The target is a TolC family protein from a Verrucomicrobiota bacterium.

Target sequence: MTEQKMRDEISRQVVEAFTRFQSLNEQIDAAARALDAAEEGLRLAQTRKDFAVGIVLETIQAEQDLTRTRLDYFKVIVEFNKAQYALSKATGKL

Starting minibinder sequence: MDEEILKALDQIRNDLEEFKSEVEKFIAEGPNEEGLEVAIKIIEKYKKEAKALLKNKKLSKKAKEIVEKLSEVIEEIKELLKKAE

Here is the predicted structure of the unmutated complex.
């Protein structure tokens, strides 16, 4: 009875860790696609001739978007690694 | 137009300060190789991008001062990552 209660709790923890891991994995894919799009946006802005202040503003705004996207990507990577560790701990694979 | 550029650059500076804070937290909580590699690649790209902005003749003196402050934050993050590596 006590041993089975412990096994049931471990199983619940594994399911919870796996579910979080899968959700974060999907978030990484979305963040990576957003990062690729933002990097292309900056590249396109940079290839335009910067002869006017408006084109410079477009470049800075592309850099602004890329900065937020890079930060979000880094955060998701960190959370993903935490979820992998939690899953490993729950399954005894540390 | 210059006001819009200054505002966008200041927002970039704020977000880089947040990135620095996130790197500090990541290191304090026990960094891993993948996270370090991602952060290092990001900061190397920022270093190149900041240098390109400083070469842009269309930026005002005030805008370039903000970009120089960005460069300072970039170097601070680079030093944090170097020590953790």
């Amino acid at each position: 009875m006590t041993e089975q209660k412990m096994r049931d709790e471990i199983s619940r923890q594994v399911v919870e860790a796996f579910t979080r891991f899968q959700s974060l994995n999907e978030q990484i894919d979305a963040a990576a696609r957003a990062l690729d799009a933002a990097e292309e946006g900056l590249r396109l802005a940079q290839t335009r001739k910067d002869f006017a202040v408006g084109i410079v503003l477009e470049t800075i705004q592309a850099e602004q978007d890329l900065t937020r996207t890079r930060l979000d990507y880094f955060k998701v990577i960190v959370e993903f690694n935490k979820a992998q560790y939690a899953l490993s701990k729950a399954t005894g694979k540390l | 137009m210059d006001e819009e550029i200054l505002k966008a650059l200041d927002q970039i500076r704020n977000d880089l300060e947040e990135f620095k804070s996130e790197v500090e937290k990541f290191i304090a909580e026990g960094p891993n190789e993948e996270g370090l590699e991602v952060a290092i690649k990001i900061i190397e790209k920022y270093k190149k991008e900041a240098k390109a902005l400083l070469k842009n003749k269309k930026l005002s003196k005030k805008a370039k001062e903000i970009v120089e402050k960005l460069s300072e934050v970039i170097e601070e993050i680079k030093e944090l990552l170097k020590k953790a590596e």

Every structure and binding effect described here is computed, not measured.

Round 1 combines the binder substitutions Glu18→Arg, Phe26→Pro and Tyr46→Arg. On the target, Glu18 pairs with Arg68 and Lys75, Phe26 covers Phe74 and Val78, and Tyr46 hydrogen-bonds to Thr67 beside Arg70. What follows?

Prediction: Binding is greatly reduced relative to the start, and no reliable pose emerges. The arginines probably face repulsion from the target's positive charges, while proline may distort the first helix.

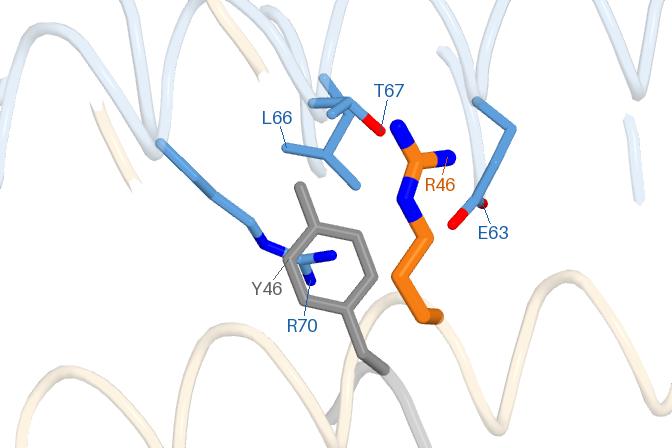
Tyr46→Arg is overlaid on the earlier pose near target Thr67 and Arg70, with the old side chain gray, the new one orange and target residues blue. The close-ups each come from a single predicted structure, whose polar contacts are dashed; the description keeps to bonds found in a majority of the models.

What about Ile5→Val, Glu18→Trp and Glu49→Asp in round 2? Ile5 touches target Leu57, Glu18 bridges to Arg68 and Lys75, and Glu49 meets target Leu42, Glu63 and Arg70.

Prediction: The variant is far inferior by the score. Val5 still touches Leu57 and Asp49 still pairs with Arg70, but Leu42 is released. Trp18 rests on target Leu71 without the salt bridges, a plausible source of the loss.

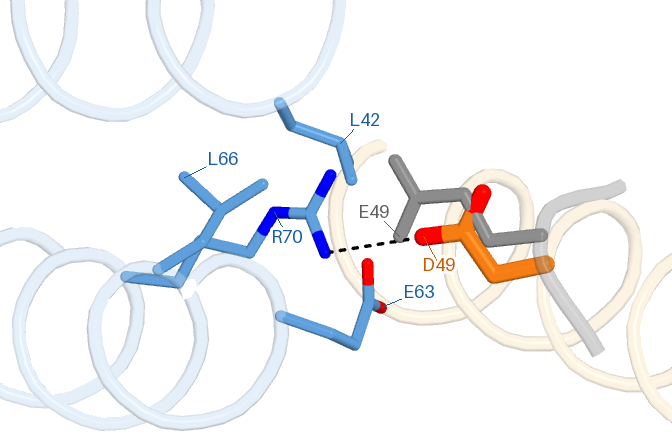
Glu49→Asp is shown with target Leu42, Glu63 and Arg70.

Binder Ala8 only grazes target Ile60 and Gln64, Leu16 grazes Thr67, and the loop residue Leu59 rests on Val56. Is there room for round 3's Ala8→Ile, Leu16→Glu and Leu59→Ile?

Prediction: These are expected to hurt badly, and the binder cannot be placed with confidence. The old contacts explain little, though a charge at position 16 might disturb the binder's own packing.

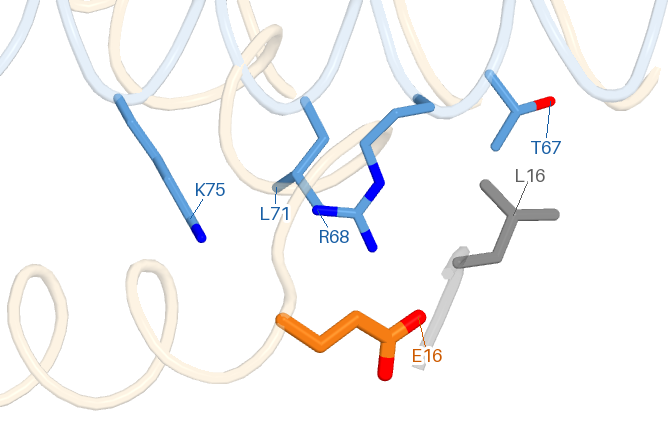
Leu16→Glu is overlaid on the earlier pose near target Thr67 and Leu71.

Round 4 makes Ile12→Tyr and Glu49→Asn. Ile12 lies against target Glu63, Gln64 and Thr67, while Glu49 pairs with target Arg70 but sits near the like charge of Glu63. How does the trade work out?

Prediction: Binding is reduced. Tyr12 loses Gln64, Asn49 keeps only Glu63, and binder Tyr46 loses its hydrogen bond. These losses may outweigh any relief from repulsion.

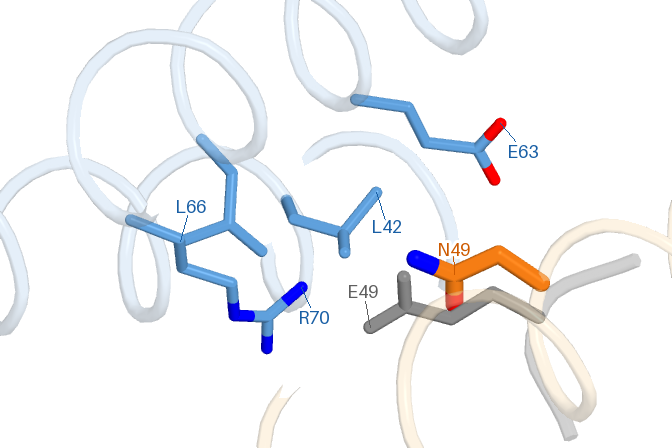
Glu49→Asn appears beside target Leu42, Glu63 and Arg70.

How does round 5 fare with Leu16→Gln, Phe19→Lys and Glu49→Asp? On the target, Leu16 skims Thr67, Phe19 nestles against Leu71 and Phe74, and Glu49 pairs with Arg70.

Prediction: It is far inferior by the score, with no dependable pose. Lysine in a hydrophobic patch is a likely culprit, although its effect is not isolated.

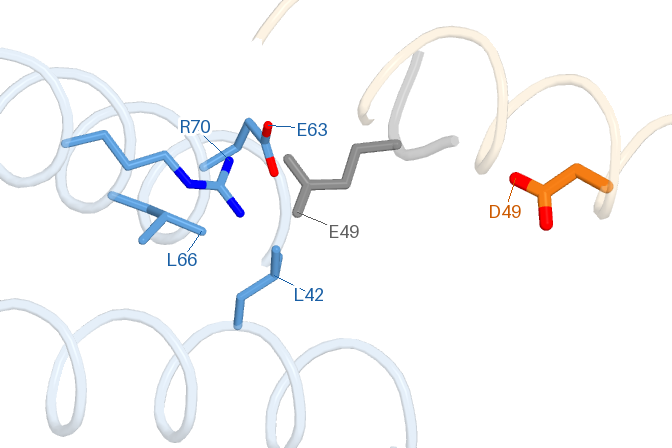
Glu49→Asp is overlaid on the earlier pose near target Glu63 and Arg70.

Round 6 brings Val23→Tyr, Ile42→Val and Lys45→Glu. Val23 touches target Phe74, Ile42 touches Arg70, and Lys45 forms a salt bridge with target Glu39. Which way does this go?

Prediction: The set is expected to hurt. Tyr23 and Val42 keep their partners, but Glu45 loses the bridge and only brushes Arg70. Repulsion from Glu39 or a poorer fit of the resized side chains could be responsible.

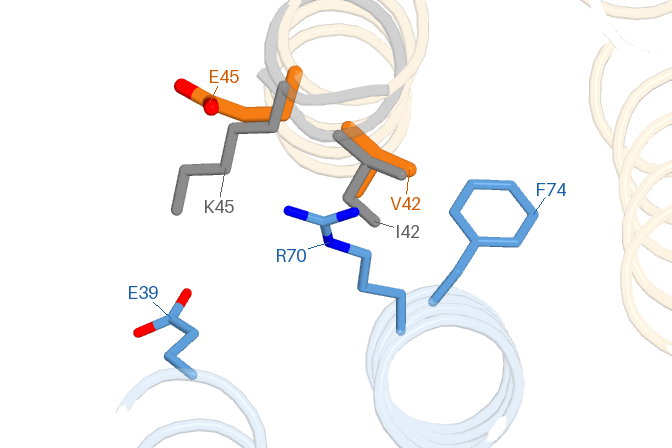
Lys45→Glu and Ile42→Val are shown with target Glu39, Arg70 and Phe74.

Binder Glu22 lies across target Leu71, Phe74 and Lys75, and Glu49 sits by Glu63 and Arg70. What do Glu22→His and Glu49→Arg do in round 7?

Prediction: Binding is essentially unchanged. His22 lets go of Leu71, and Arg49 pairs with Glu63 in place of Arg70. With opposite target charges nearby, position 49 seems able to use either sign.

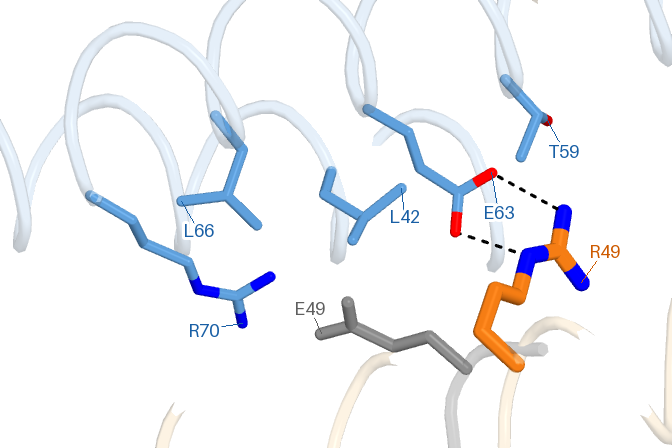
Glu49→Arg appears among target Leu42, Glu63 and Arg70.

What if round 8 introduces aromatic rings through Asp15→Tyr and Glu22→Phe? Asp15 touches target Thr67 and pairs with Arg68, while Glu22 contacts Leu71, Phe74 and Lys75.

Prediction: By the score, the variant is about level with the running best. Tyr15 leans on Thr67 and Arg68, and Phe22 exchanges Leu71 for target Val78. New packing may offset the lost salt bridge.

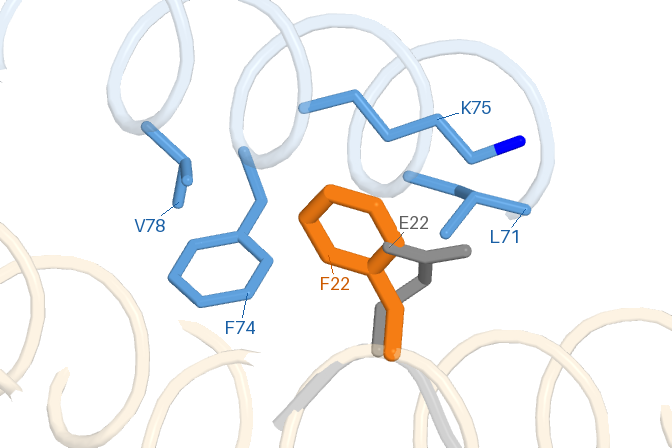
Glu22→Phe is shown with target Leu71, Phe74, Lys75 and Val78.

Round 9 tries Asp15→Ser and Val23→Lys, replacing partners of target Arg68 and Phe74, respectively. What is the effect?

Prediction: Binding is sharply reduced, and no trustworthy pose is found. Since round 8 tolerates losing the Asp15 bridge, suspicion falls on lysine beside Phe74, though serine also lacks tyrosine's packing surface.

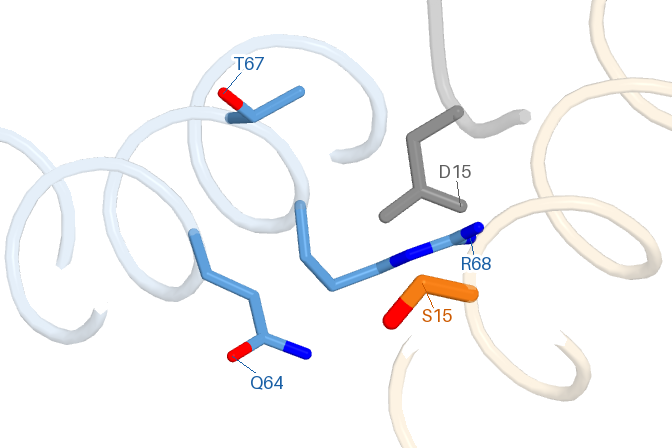
Asp15→Ser is overlaid on the earlier pose near target Thr67 and Arg68.

Binder Phe19 and Glu22 both contact target Leu71 and Phe74. How do Phe19→Gln and Glu22→Thr compare in round 10?

Prediction: The pair is expected to hurt severely, leaving the binder's placement uncertain. Smaller polar side chains probably cover this hydrophobic surface poorly.

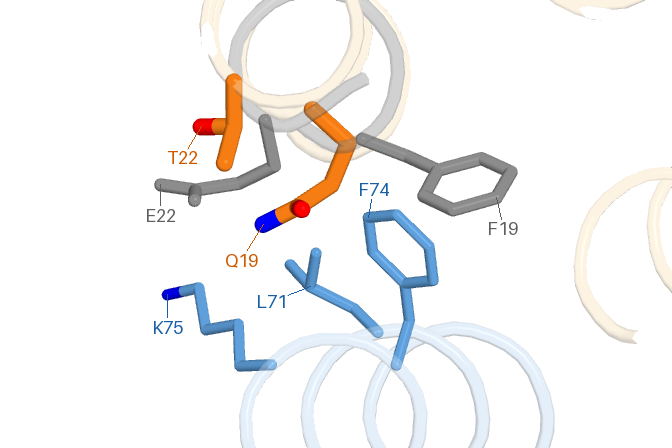
Phe19→Gln and Glu22→Thr are overlaid on the earlier pose near target Leu71, Phe74 and Lys75.

And what of Phe19→Tyr with Asn32→Ala in round 11? Phe19 occupies that same patch, and Asn32, in a binder loop, hydrogen-bonds to target Asn81.

Prediction: Binding is about unchanged, so the start remains the running best. Tyr19 keeps Leu71 and Phe74, suggesting that an aromatic ring suits this site. Ala32 touches Asn81 without the hydrogen bond.

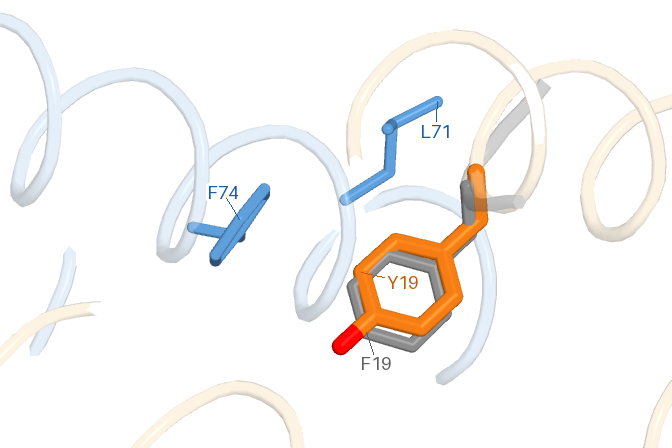
Phe19→Tyr is shown against target Leu71 and Phe74.

Round 12 pairs Asn32→Thr with Tyr46→Glu. Asn32 bonds to target Asn81, while Tyr46, on the second helix, bonds to Thr67 and lies against Arg70. Where does this leave the design?

Prediction: Binding is improved, and both substitutions enter the running best. Thr32 and Glu46 preserve the hydrogen bonds, and Glu46 adds a salt bridge to Arg70. Elsewhere, binder Glu34 gains a hydrogen bond to Asn81, and Glu49 no longer crowds target Glu63. Better charge matching is a plausible reason, but neither substitution is tested alone.

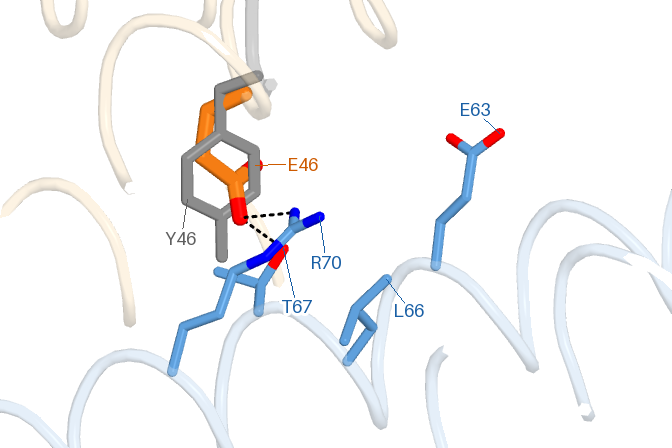
Tyr46→Glu appears with target Glu63, Thr67 and Arg70.

On this new background, what comes of round 13's Glu4→Asp, Leu9→Arg and Phe26→Leu? Glu4 touches target Leu57, Leu9 touches Ile60, and Phe26 covers Phe74 and Val78.

Prediction: The result is far inferior by the score and has no credible pose. A charge against Ile60 and thinner coverage of Phe74 could each weaken hydrophobic packing.

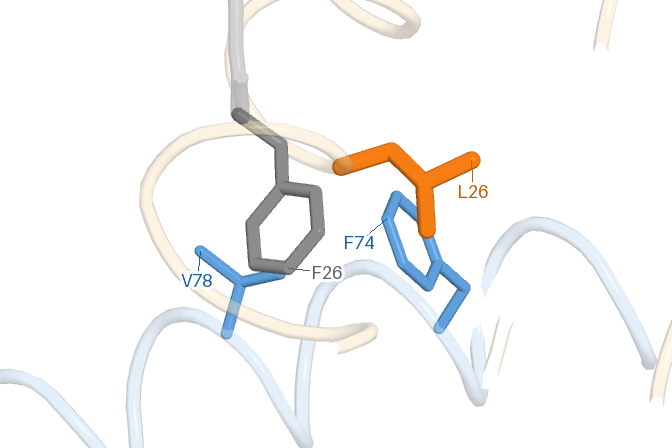
Phe26→Leu is overlaid on the earlier pose near target Phe74 and Val78.

Round 14 shortens side chains with Lys45→Ala and Glu46→Asp. Lys45 pairs with target Glu39, and Glu46 engages Thr67 and Arg70. Does their reach matter?

Prediction: Binding is roughly unchanged, and neither is kept. Ala45 gives up Glu39, and Asp46 loses Thr67 but retains the salt bridge to Arg70, hinting that charge matters more than length at position 46.

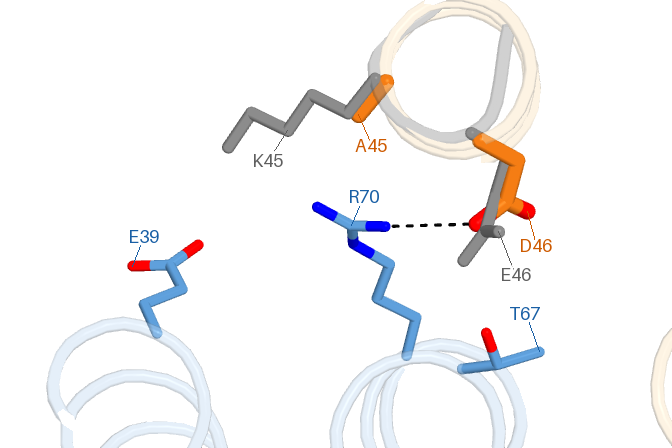
Glu46→Asp and Lys45→Ala are shown with target Glu39, Thr67 and Arg70.

Binder Glu29 pairs with target Lys82, Lys45 pairs with Glu39, and Leu53 rests on Ile60 and Glu63. What happens in round 15 with Glu29→Asp, Lys45→Gly and Leu53→Asn?

Prediction: The set is expected neither to help nor to hurt appreciably, and the running best stands. Asp29 keeps its bridge, Gly45 has none, and Asn53 trades packing for a hydrogen bond to Glu63, perhaps an even exchange.

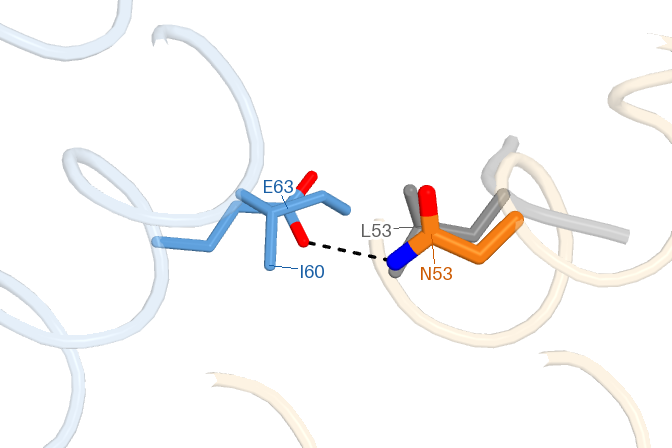
Leu53→Asn appears beside target Ile60 and Glu63.

How about Gln11→Lys, Lys45→Gly and Lys58→Glu in round 16? Gln11 touches target Gln64, Lys45 bridges to Glu39, and the loop residue Lys58 lies on Val56.

Prediction: This variant is superior by the score and becomes the running best. Lys11 keeps Gln64, Gly45 scarcely reaches the target, and Glu58 forms a salt bridge with target Lys49. That pairing may explain the gain, although the substitutions' effects cannot be separated.

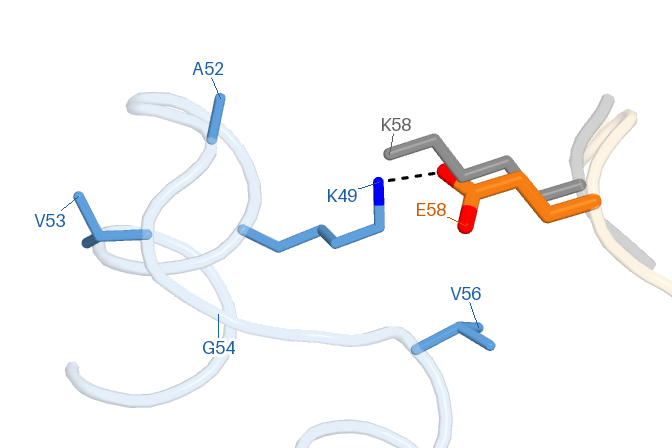
Lys58→Glu is shown with target Lys49 and Val56.

Round 17 makes Ile12→Val and Glu46→Asp. Ile12 contacts target Glu63, Gln64 and Thr67, and Glu46 holds Thr67 and Arg70. What does trimming them do?

Prediction: Binding is effectively unchanged, and neither is carried forward. Val12 keeps Gln64 and Thr67, and Asp46 again pairs with Arg70, which apparently suffices.

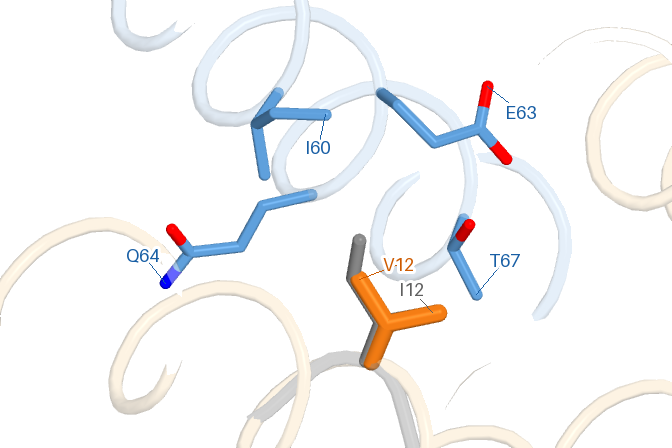
Ile12→Val appears among target Glu63, Gln64 and Thr67.

The best design overall comes from round 16 and carries Gln11→Lys, Asn32→Thr, Lys45→Gly, Tyr46→Glu and Lys58→Glu. Its predicted binding is greatly improved over the start, and its interface is modelled with confidence.

Final sequence: MDEEILKALDKIRNDLEEFKSEVEKFIAEGPTEEGLEVAIKIIEGEKKEAKALLKNKELSKKAKEIVEKLSEVIEEIKELLKKAE

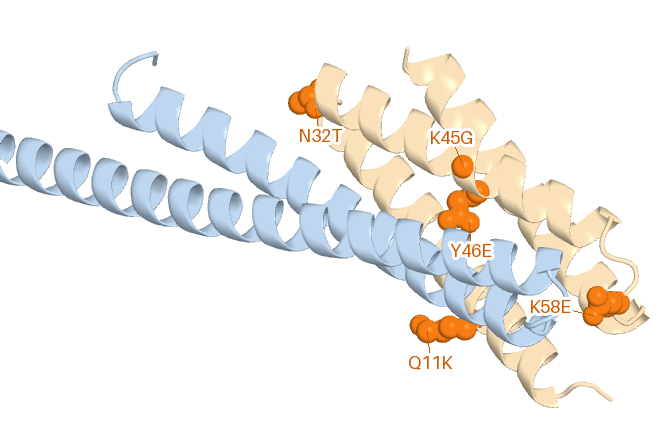
The final complex shows the target in pale blue and the binder in pale orange, with side chains that differ from the start as orange spheres.

What, then, does this target want from a binder? The predictions favor hydrophobic coverage of target Leu71, Phe74 and Val78, supplied by an aromatic ring at binder position 19 together with Val23 and Phe26. Binder Ile5, Leu9 and a branched aliphatic residue at 12 extend the packing along the target helix from Leu57 to Thr67.

Around that strip, the predictions favor acidic binder residues facing the target's positive charges: Glu18 for Arg68 and Lys75, Glu or Asp at 46 for Arg70 and at 29 for Lys82, and Glu58 for Lys49. A small hydrogen-bonding residue at binder position 32 suits target Asn81, while the salt bridge from position 45 appears dispensable.

They disfavor charges at binder positions 9, 19 and 23, polar replacements for Leu16, and loss of Glu18 or the ring at 19 or 26. Because every round combines substitutions, each of these preferences remains an inference.